User: Which surface of the target, a bacterial methylated-DNA-protein-cysteine methyltransferase-like protein, does this nanobody cover?

Target: MGFFEEVYEAVKNIPKGKVSTYGQIAKLIGRPRSAKVVGWALHSNPYFGVVPCHRVVNRKGELSGGFAFGGSEIQKKMLEQEGIAFDNMGTINLEKYLWKF

Starting nanobody: QVQLVESGGGLVQAGDSLRVSCAGSGFTFSTYLVGWFRQAPGKEREFVASIDDDGEINYADSVRGRFTISRDNAESMMYLQMNSLKPEDTAVYYCAALEIRRTGGEIFFRNDYWGQGTQVTVSS

Predicted starting complex, target first:
Amino acid sequence: MGFFEEVYEAVKNIPKGKVSTYGQIAKLIGRPRSAKVVGWALHSNPYFGVVPCHRVVNRKGELSGGFAFGGSEIQKKMLEQEGIAFDNMGTINLEKYLWKF
Amino acid sequence: QVQLVESGGGLVQAGDSLRVSCAGSGFTFSTYLVGWFRQAPGKEREFVASIDDDGEINYADSVRGRFTISRDNAESMMYLQMNSLKPEDTAVYYCAALEIRRTGGEIFFRNDYWGQGTQVTVSS
């Protein structure tokens, strides 16, 4: 299984209404120094709609401005439809929403 | 405009070495996540190797120990040295770059850019 496929398999497990971070996914696949390549894999995700790449955010709960499937406004709406609330700065409270497996 | 141009592909025998190159223009090479992907006929494009802006290198397991990625930021060049080539390494090799922004100590991912590819064919 290739690096990117390991990322996609890990990301599939993020429950609706929860988020993960690039660093958490990197640790989960056994490559803790590879958070940036995790970001590249999700940017390039060929399985949009199946692999929930919108559920991955940075360690501050912020969205990427370069979300490849419609930008951060689309990512935000997808997360809001899943019950995730954003503060006035457009960030997610990770104490509340971070996936704890 | 960001542009990436690959060169150095060709036909080689199994066990041979080949070096492919990527010339970049229109961006500050050292601030991007840069790398190589490949696509064999009838298959999805797959990750091969990358260097991030901090110099961290990643390889696909299928090429680890045989391929070496490097870059020359002053000349805006990236290289892939491919040793011990196998028929299953046959593919079009693409140079790619992902724009990264740093804000408030965090990294944000922007657009990616792709070259046109260079063919590598490894015969048995």
């Amino acid at each position: 299984m290739g690096f990117f496929e390991e990322v996609y398999e890990a990301v599939k497990n993020i429950p609706k209404g929860k988020v993960s971070t690039y660093g958490q996914i990197a640790k989960l696949i056994g490559r803790p120094r590879s958070a940036k390549v995790v970001g590249w894999a999700l940017h390039s995700n060929p399985y949009f709609g199946v692999v929930p790449c919108h559920r991955v955010v940075n360690r501050k709960g912020e969205l990427s401005g370069g979300f490849a499937f419609g930008g951060s406004e689309i990512q935000k709406k997808m997360l809001e439809q899943e019950g995730i609330a954003f503060d006035n700065m457009g960030t997610i409270n990770l104490e509340k929403y971070l996936w704890k497996f | 405009q960001v542009q990436l141009v690959e060169s150095g592909g060709g036909l080689v025998q199994a066990g041979d070495s080949l070096r492919v190159s990527c010339a970049g223009s229109g961006f500050t090479f050292s601030t991007y996540l840069v790398g190589w992907f490949r696509q064999a006929p009838g298959k999805e494009r797959e990750f091969v190797a990358s260097i991030d802006d901090d110099g961290e290198i990643n390889y696909a397991d299928s090429v680890r120990g045989r391929f070496t990625i490097s870059r020359d930021n002053a000349e805006s060049m990236m290289y892939l040295q491919m040793n011990s080539l196998k028929p299953e390494d046959t593919a079009v090799y693409y140079c790619a770059a992902l724009e990264i922004r740093r804000t408030g100590g965090e990294i944000f991912f922007r657009n990616d850019y792709w070259g046109q590819g260079t063919q590598v064919t490894v015969s048995s």

Model: It covers a helical face bearing target Phe3, Phe4, Lys36, Trp40 and His43, plus loops carrying Arg31, Arg33, Arg59 and Lys60. Numbering is sequential along each chain, not antibody-style. Every structure and binding effect here is computed, not measured. Each trial alters the template, the best design so far.

User: Binder Gly35 grazes target Trp40, and binder Ala96 rests against it. Would p.Gly35Trp with p.Ala96Tyr help or hurt?

Model: Hurt, badly, by prediction. No reliable pose emerges, perhaps because two large rings cannot fit beside that tryptophan.

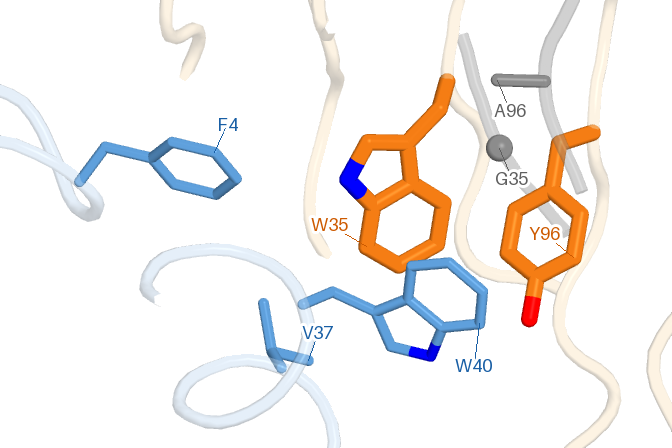
Replacements p.Gly35Trp and p.Ala96Tyr, with old side chains gray, new ones orange, and target Phe4, Val37 and Trp40 blue. The close-ups each come from a single predicted structure, whose polar contacts are dashed; the text follows the consensus of the predictions, so the two can differ.

User: Consider p.Leu33Ile, p.Asn58Asp and p.Asp112Glu. The leucine touches target Lys36 and Trp40, the asparagine Ser34 and Val37, and the aspartate His43. Stronger or weaker?

Model: Neither; predicted binding is about equal, so the template stays. Those contacts persist, while binder Asp58 adds target Phe3 and binder Glu112 hydrogen-bonds to target Ser44. Such similar side chains seem tolerated together.

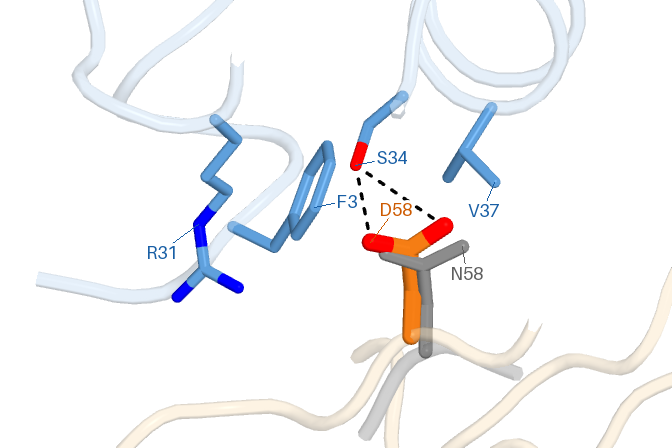
Replacement p.Asn58Asp with target Phe3, Arg31, Ser34 and Val37.

User: How would binding shift with p.Leu98Phe, p.Glu106Asp and p.Phe109Leu? The leucine meets target Trp40 and His43, the glutamate pairs with Arg59, and the phenylalanine contacts Tyr22, Lys36 and Gly39.

Model: It is not predicted to shift. Binder Phe98 adds target Gly39, and binder Asp106 pairs with target Arg59 and Lys60 but approaches negative Glu62. Binder Leu109 keeps backbone bonds to target Ser64 and Gly66, which may cushion the ring's loss.

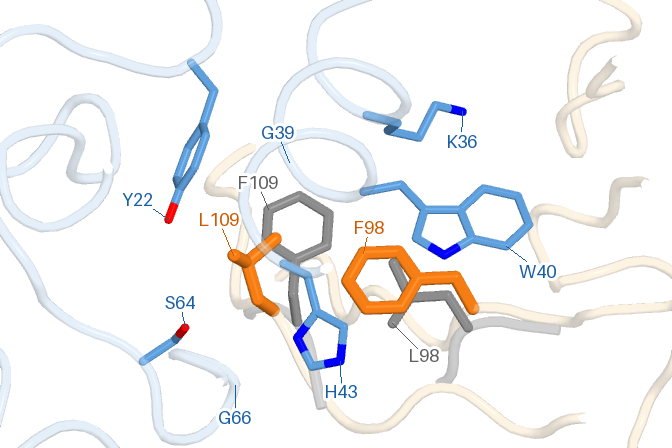
Replacements p.Phe109Leu and p.Leu98Phe with target Tyr22, Gly39, Trp40 and His43.

User: Binder Leu33, Asp52 and Ile107 all touch target Lys36, the aspartate forming a salt bridge. True or false: p.Leu33Val, p.Asp52Gln and p.Ile107Asp strengthen binding.

Model: False; modelled binding is essentially unchanged. The valine still packs, and the glutamine bonds to target backbone. Binder Asp107 now pairs with the lysine, possibly offsetting bridges lost from positions 52 and 54.

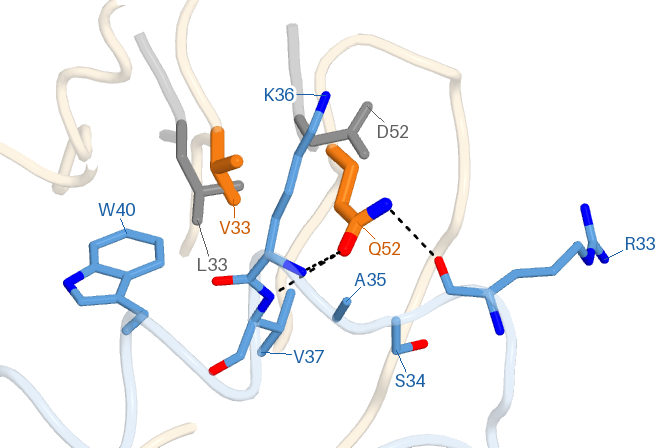
Replacements p.Asp52Gln and p.Leu33Val with target Arg33, Lys36, Val37 and Trp40.

User: Target Lys36 pairs with binder Asp53 and lies near the binder's like-charged Arg102. With p.Asp53Ala and p.Arg102Ser, would the nanobody hold more firmly?

Model: No, less firmly, the predictions say. Neither new residue keeps steady contact, and binder Glu106 switches from target Arg59 to Lys60. Losing the aspartate's salt bridge is the likelier cost.

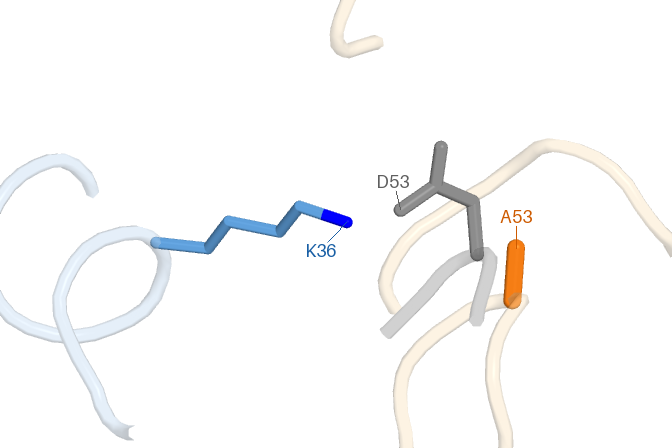
Replacement p.Asp53Ala with target Lys36.

User: Binder Leu33 and Leu98 lie against target Trp40, which binder Gly35 just brushes. What's the effect of p.Leu33Val, p.Gly35Ile and p.Leu98Asp?

Model: Negative. The predicted drop is large, with no dependable pose. Crowding at 35 or burying a charge at 98 could be responsible.

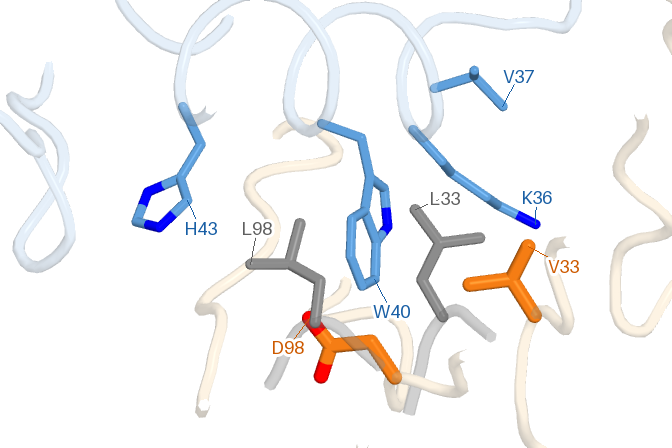
Replacements p.Leu33Val and p.Leu98Asp with target Lys36, Trp40 and His43.

User: Binder Arg102 sits near target Lys36, and binder Gly104's backbone bonds to target Lys60. Would p.Arg102Lys with p.Gly104Arg help or hurt?

Model: Neither, really, by prediction. Position 102 stays positive and the backbone bond survives, which probably explains why. The starting design remains the template.

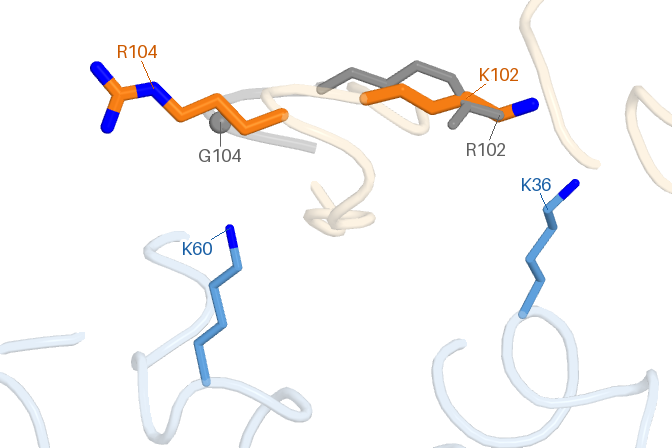
Replacements p.Gly104Arg and p.Arg102Lys with target Lys36 and Lys60.

User: Take p.Glu56Tyr, p.Asn58Asp and p.Glu106Tyr. The glutamates form salt bridges with target Arg33 and Arg59 respectively, and the asparagine bonds to target Ser34. Stronger or weaker?

Model: Stronger, as computed, and this becomes the template. Binder Tyr56 lies against target Arg33, and binder Tyr106 against target Arg59 and Lys60. The aspartate adds target Phe3, and binder Tyr59 gains a backbone bond to target Arg31. Aromatic rings may suit these long, positive side chains better than exposed salt bridges do, though no replacement is tested alone.

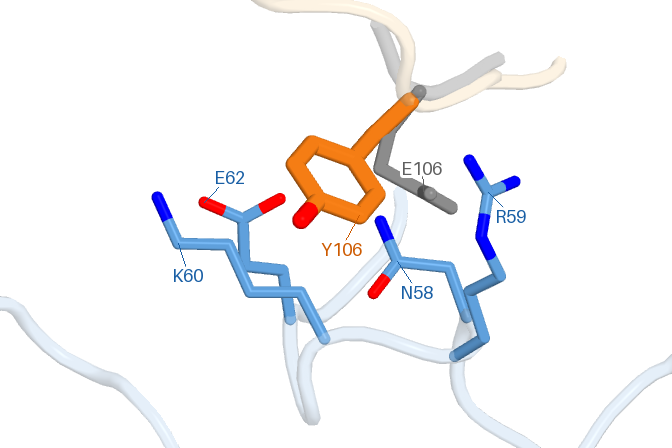
Replacement p.Glu106Tyr with target Asn58, Arg59, Lys60 and Glu62.

User: Binder Asp54 pairs with target Lys36, and binder Phe108 leans on target Glu62. How would binding shift with p.Asp54Tyr and p.Phe108Arg?

Model: It is expected to weaken. The tyrosine finds no lasting partner, and the arginine only skims the loop around target Glu62. A salt bridge and some packing apparently go uncompensated.

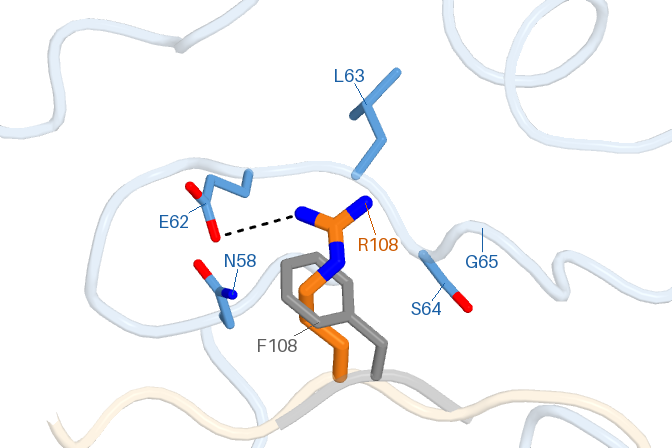
Replacement p.Phe108Arg with target Asn58, Glu62, Leu63 and Gly65.

User: Binder Leu33 contacts target Lys36 and Trp40, while binder Phe108 meets target Glu62. True or false: p.Leu33Trp with p.Phe108Met strengthens binding.

Model: False; predicted binding gets far weaker. Without a trustworthy pose the cause is uncertain, but tryptophan may overfill the leucine's space.

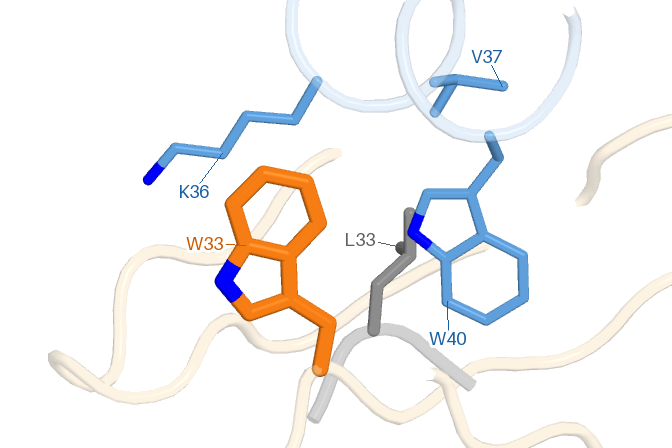
Replacement p.Leu33Trp with target Lys36, Val37 and Trp40.

User: Binder Arg102 puts positive charge near target Lys36, which binder Ile107 touches. With p.Arg102Ser and p.Ile107Leu, would the nanobody hold more firmly?

Model: Yes, more firmly by prediction, and both join the template. The serine makes no steady contact, while the leucine reaches target Ala35 and Lys36 and gains a backbone bond to target Asn58. Reduced repulsion and better fit may both contribute, though the same serine loses ground when paired with p.Asp53Ala.

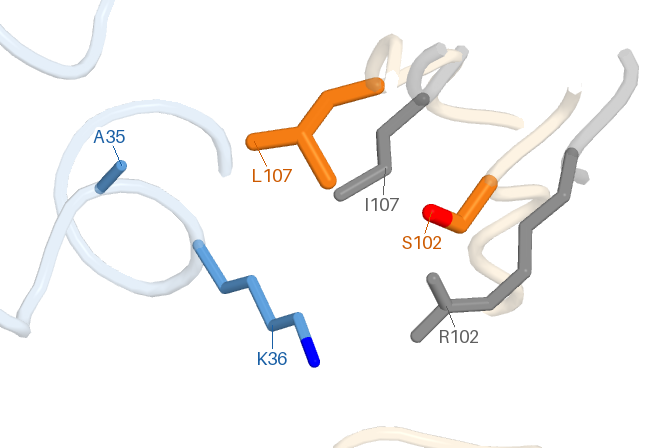
Replacements p.Ile107Leu and p.Arg102Ser with target Ala35 and Lys36.

User: What's the effect of p.Tyr56Thr, p.Tyr59Trp and p.Ala96Tyr? The old residues contact target Arg33, Arg31 and Trp40 respectively.

Model: Negative, and strongly so in the prediction. The threonine hardly reaches target Arg33, while the other two keep their partners. Lost aromatic packing may matter, as may bulk at 96, where tyrosine again accompanies a steep fall.

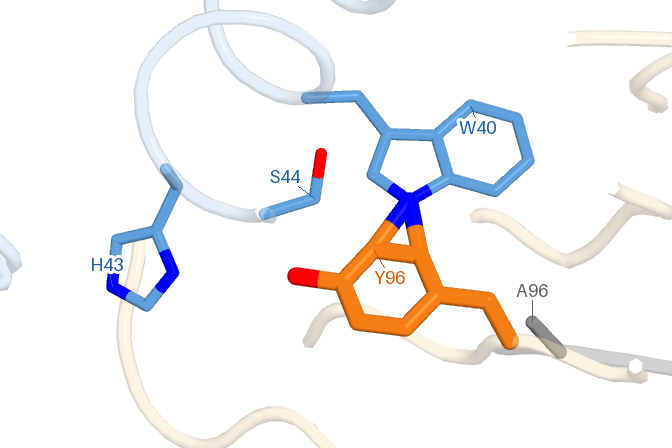
Replacement p.Ala96Tyr with target Trp40, His43 and Ser44.

User: Would p.Tyr56Arg, p.Gly105Asp and p.Asp112Asn help or hurt? The tyrosine covers target Arg33, the glycine's backbone bonds to Arg59, and the aspartate engages Trp40 and His43.

Model: Hurt, by a wide computed margin. Binder Asp105 pairs with target Arg59, and binder Asn112 adds a bond to target Ser44. Binder Arg56 gains hydrogen bonds too, but its like charge beside target Arg33 may outweigh all these.

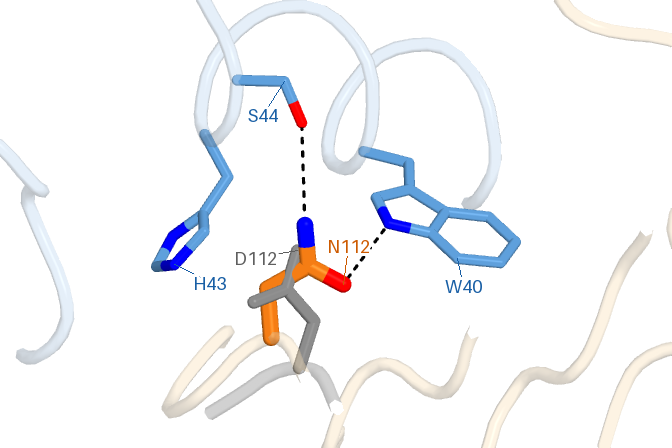
Replacement p.Asp112Asn with target Trp40, His43 and Ser44.

User: Binder Val34 scarcely meets target Trp40, and binder Gly105 has its backbone bond to target Arg59. Stronger or weaker with p.Val34Thr and p.Gly105Arg?

Model: Neither; the prediction is about equal, and the template stays. The threonine remains marginal, and the arginine sits near target Arg59 without evident penalty, perhaps because solvent screens the charges.

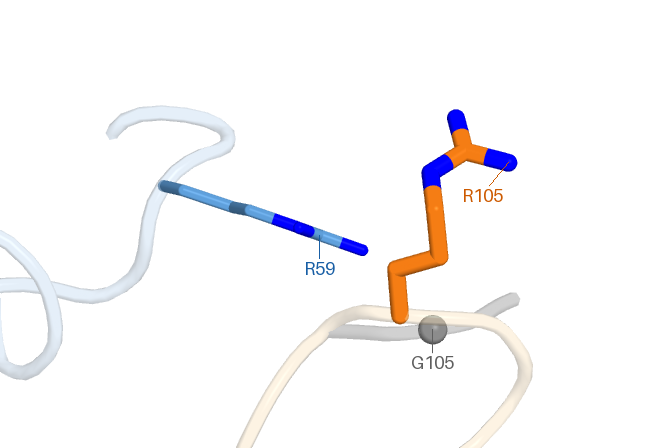
Replacement p.Gly105Arg with target Arg59.

User: Binder Leu98 rests on target Trp40, and binder Ile100 on target Lys36. How would binding shift with p.Leu98Phe and p.Ile100Thr?

Model: It is predicted to strengthen, and both enter the template. The phenylalanine spans target Gly39, Trp40 and His43, while the threonine nearly releases the lysine. Broader packing plausibly helps, but the earlier trial with this phenylalanine is neutral, so its companions may matter.

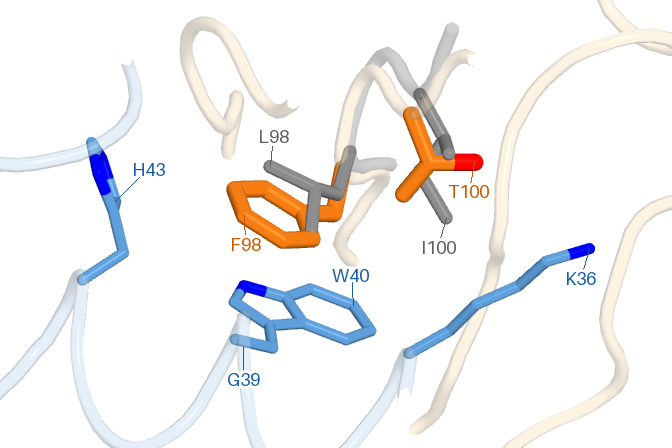
Replacements p.Leu98Phe and p.Ile100Thr with target Lys36, Gly39, Trp40 and His43.

User: True or false: p.Leu33Tyr, p.Gly35Val and p.Gly104Glu strengthen binding. The leucine nestles against target Lys36, Val37 and Trp40, and the glycines graze Trp40 and Arg59 respectively.

Model: False; computed binding is far weaker, with no convincing pose. Enlarging binder positions 33 and 35 again suggests crowding around target Trp40.

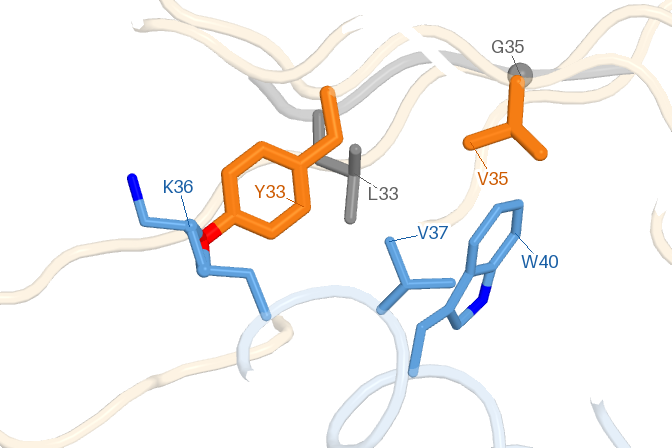
Replacements p.Leu33Tyr and p.Gly35Val with target Lys36, Val37 and Trp40.

User: With p.Tyr56Ile, p.Phe98Leu and p.Tyr106Glu, would the nanobody hold more firmly? In order, those rings cover target Arg33, the Trp40 patch, and Arg59 with Lys60.

Model: No, far less firmly, as modelled. The isoleucine still touches target Arg33, the leucine loses Gly39, and the glutamate forms salt bridges with Arg59 and Lys60. Backbone bonds to target Arg31, Arg59 and Ser64 vanish. Charge pairing seemingly cannot replace what the rings supply together.

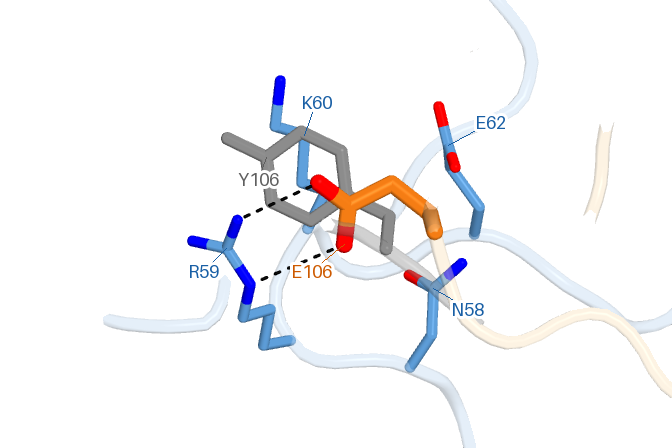
Replacement p.Tyr106Glu with target Asn58, Arg59, Lys60 and Glu62.

User: What's the effect of p.Leu107Val, p.Phe108Tyr and p.Asp112Glu? The leucine touches target Ala35 and Lys36, the phenylalanine Ser64, and the aspartate Trp40 and His43.

Model: Negative, by prediction. The tyrosine and glutamate add hydrogen bonds to target Glu62 and Ser44 respectively, but the valine keeps only a backbone bond to target Asn58. Lost packing probably outweighs those polar gains.

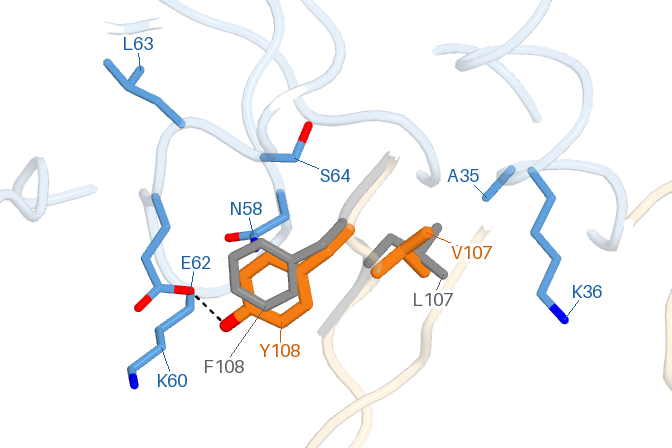
Replacements p.Leu107Val and p.Phe108Tyr with target Ala35, Lys36, Glu62 and Ser64.

User: Binder Gly105 bonds to target Arg59, and binder Leu107 engages target Ala35, Lys36 and Asn58. Would p.Gly105Asn with p.Leu107Asn help or hurt?

Model: Hurt, the predictions indicate. Binder Asn105 keeps its backbone bond, but binder Asn107 retains only target Lys36, suggesting that leucine's nonpolar reach suits this spot better.

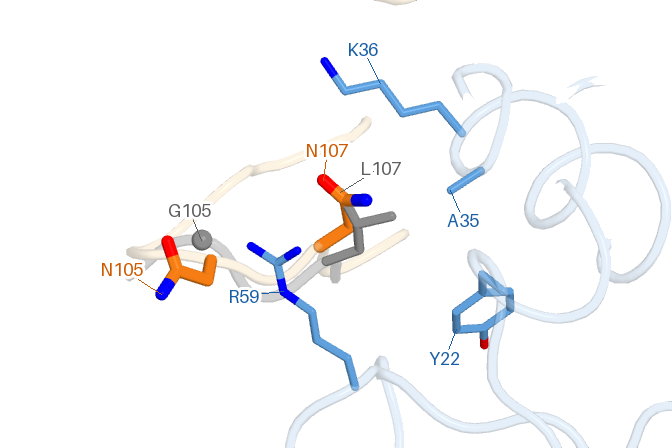
Replacements p.Leu107Asn and p.Gly105Asn with target Tyr22, Ala35, Lys36 and Arg59.

User: Which design is best overall?

Model: The template carrying p.Glu56Tyr, p.Asn58Asp, p.Leu98Phe, p.Ile100Thr, p.Arg102Ser, p.Glu106Tyr and p.Ile107Leu. Its predicted binding is far better than the starting design's, with a confidently modelled interface.

Final nanobody: QVQLVESGGGLVQAGDSLRVSCAGSGFTFSTYLVGWFRQAPGKEREFVASIDDDGYIDYADSVRGRFTISRDNAESMMYLQMNSLKPEDTAVYYCAAFETRSTGGYLFFRNDYWGQGTQVTVSS

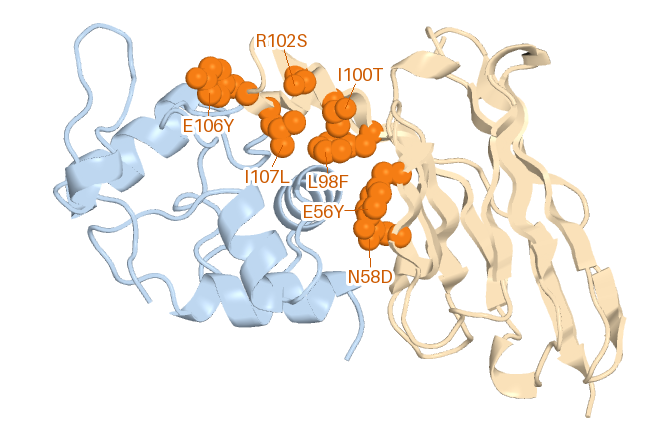
The final complex, with the target pale blue, the binder pale orange and changed side chains as orange spheres.

User: What does this target want from a binder?

Model: The predictions favor a snug nonpolar surround for target Trp40, built from binder Leu33, Phe37, Ala96 and Phe98, with Gly35 leaving room. Nearby, the binder's framework Phe47 covers target Phe3 and Phe4.

Around target Lys36, they favor the acidic CDR2 residues Asp52, Asp53 and Asp54, with leucine at 107 and neutral serine at 102 in CDR3. Tyrosines at binder 56 and 106 appear to suit the target's basic loops, while binder 109 anchors to target Ser64 and Gly66 through its backbone.

Since replacements come in groups, individual preferences are inferences. The predictions argue against bulk at binder 35 or 96, aromatics at 33, an acid at 98, positive charge at 56, and giving up salt bridges to target Lys36 or packing at binder 107 without compensation.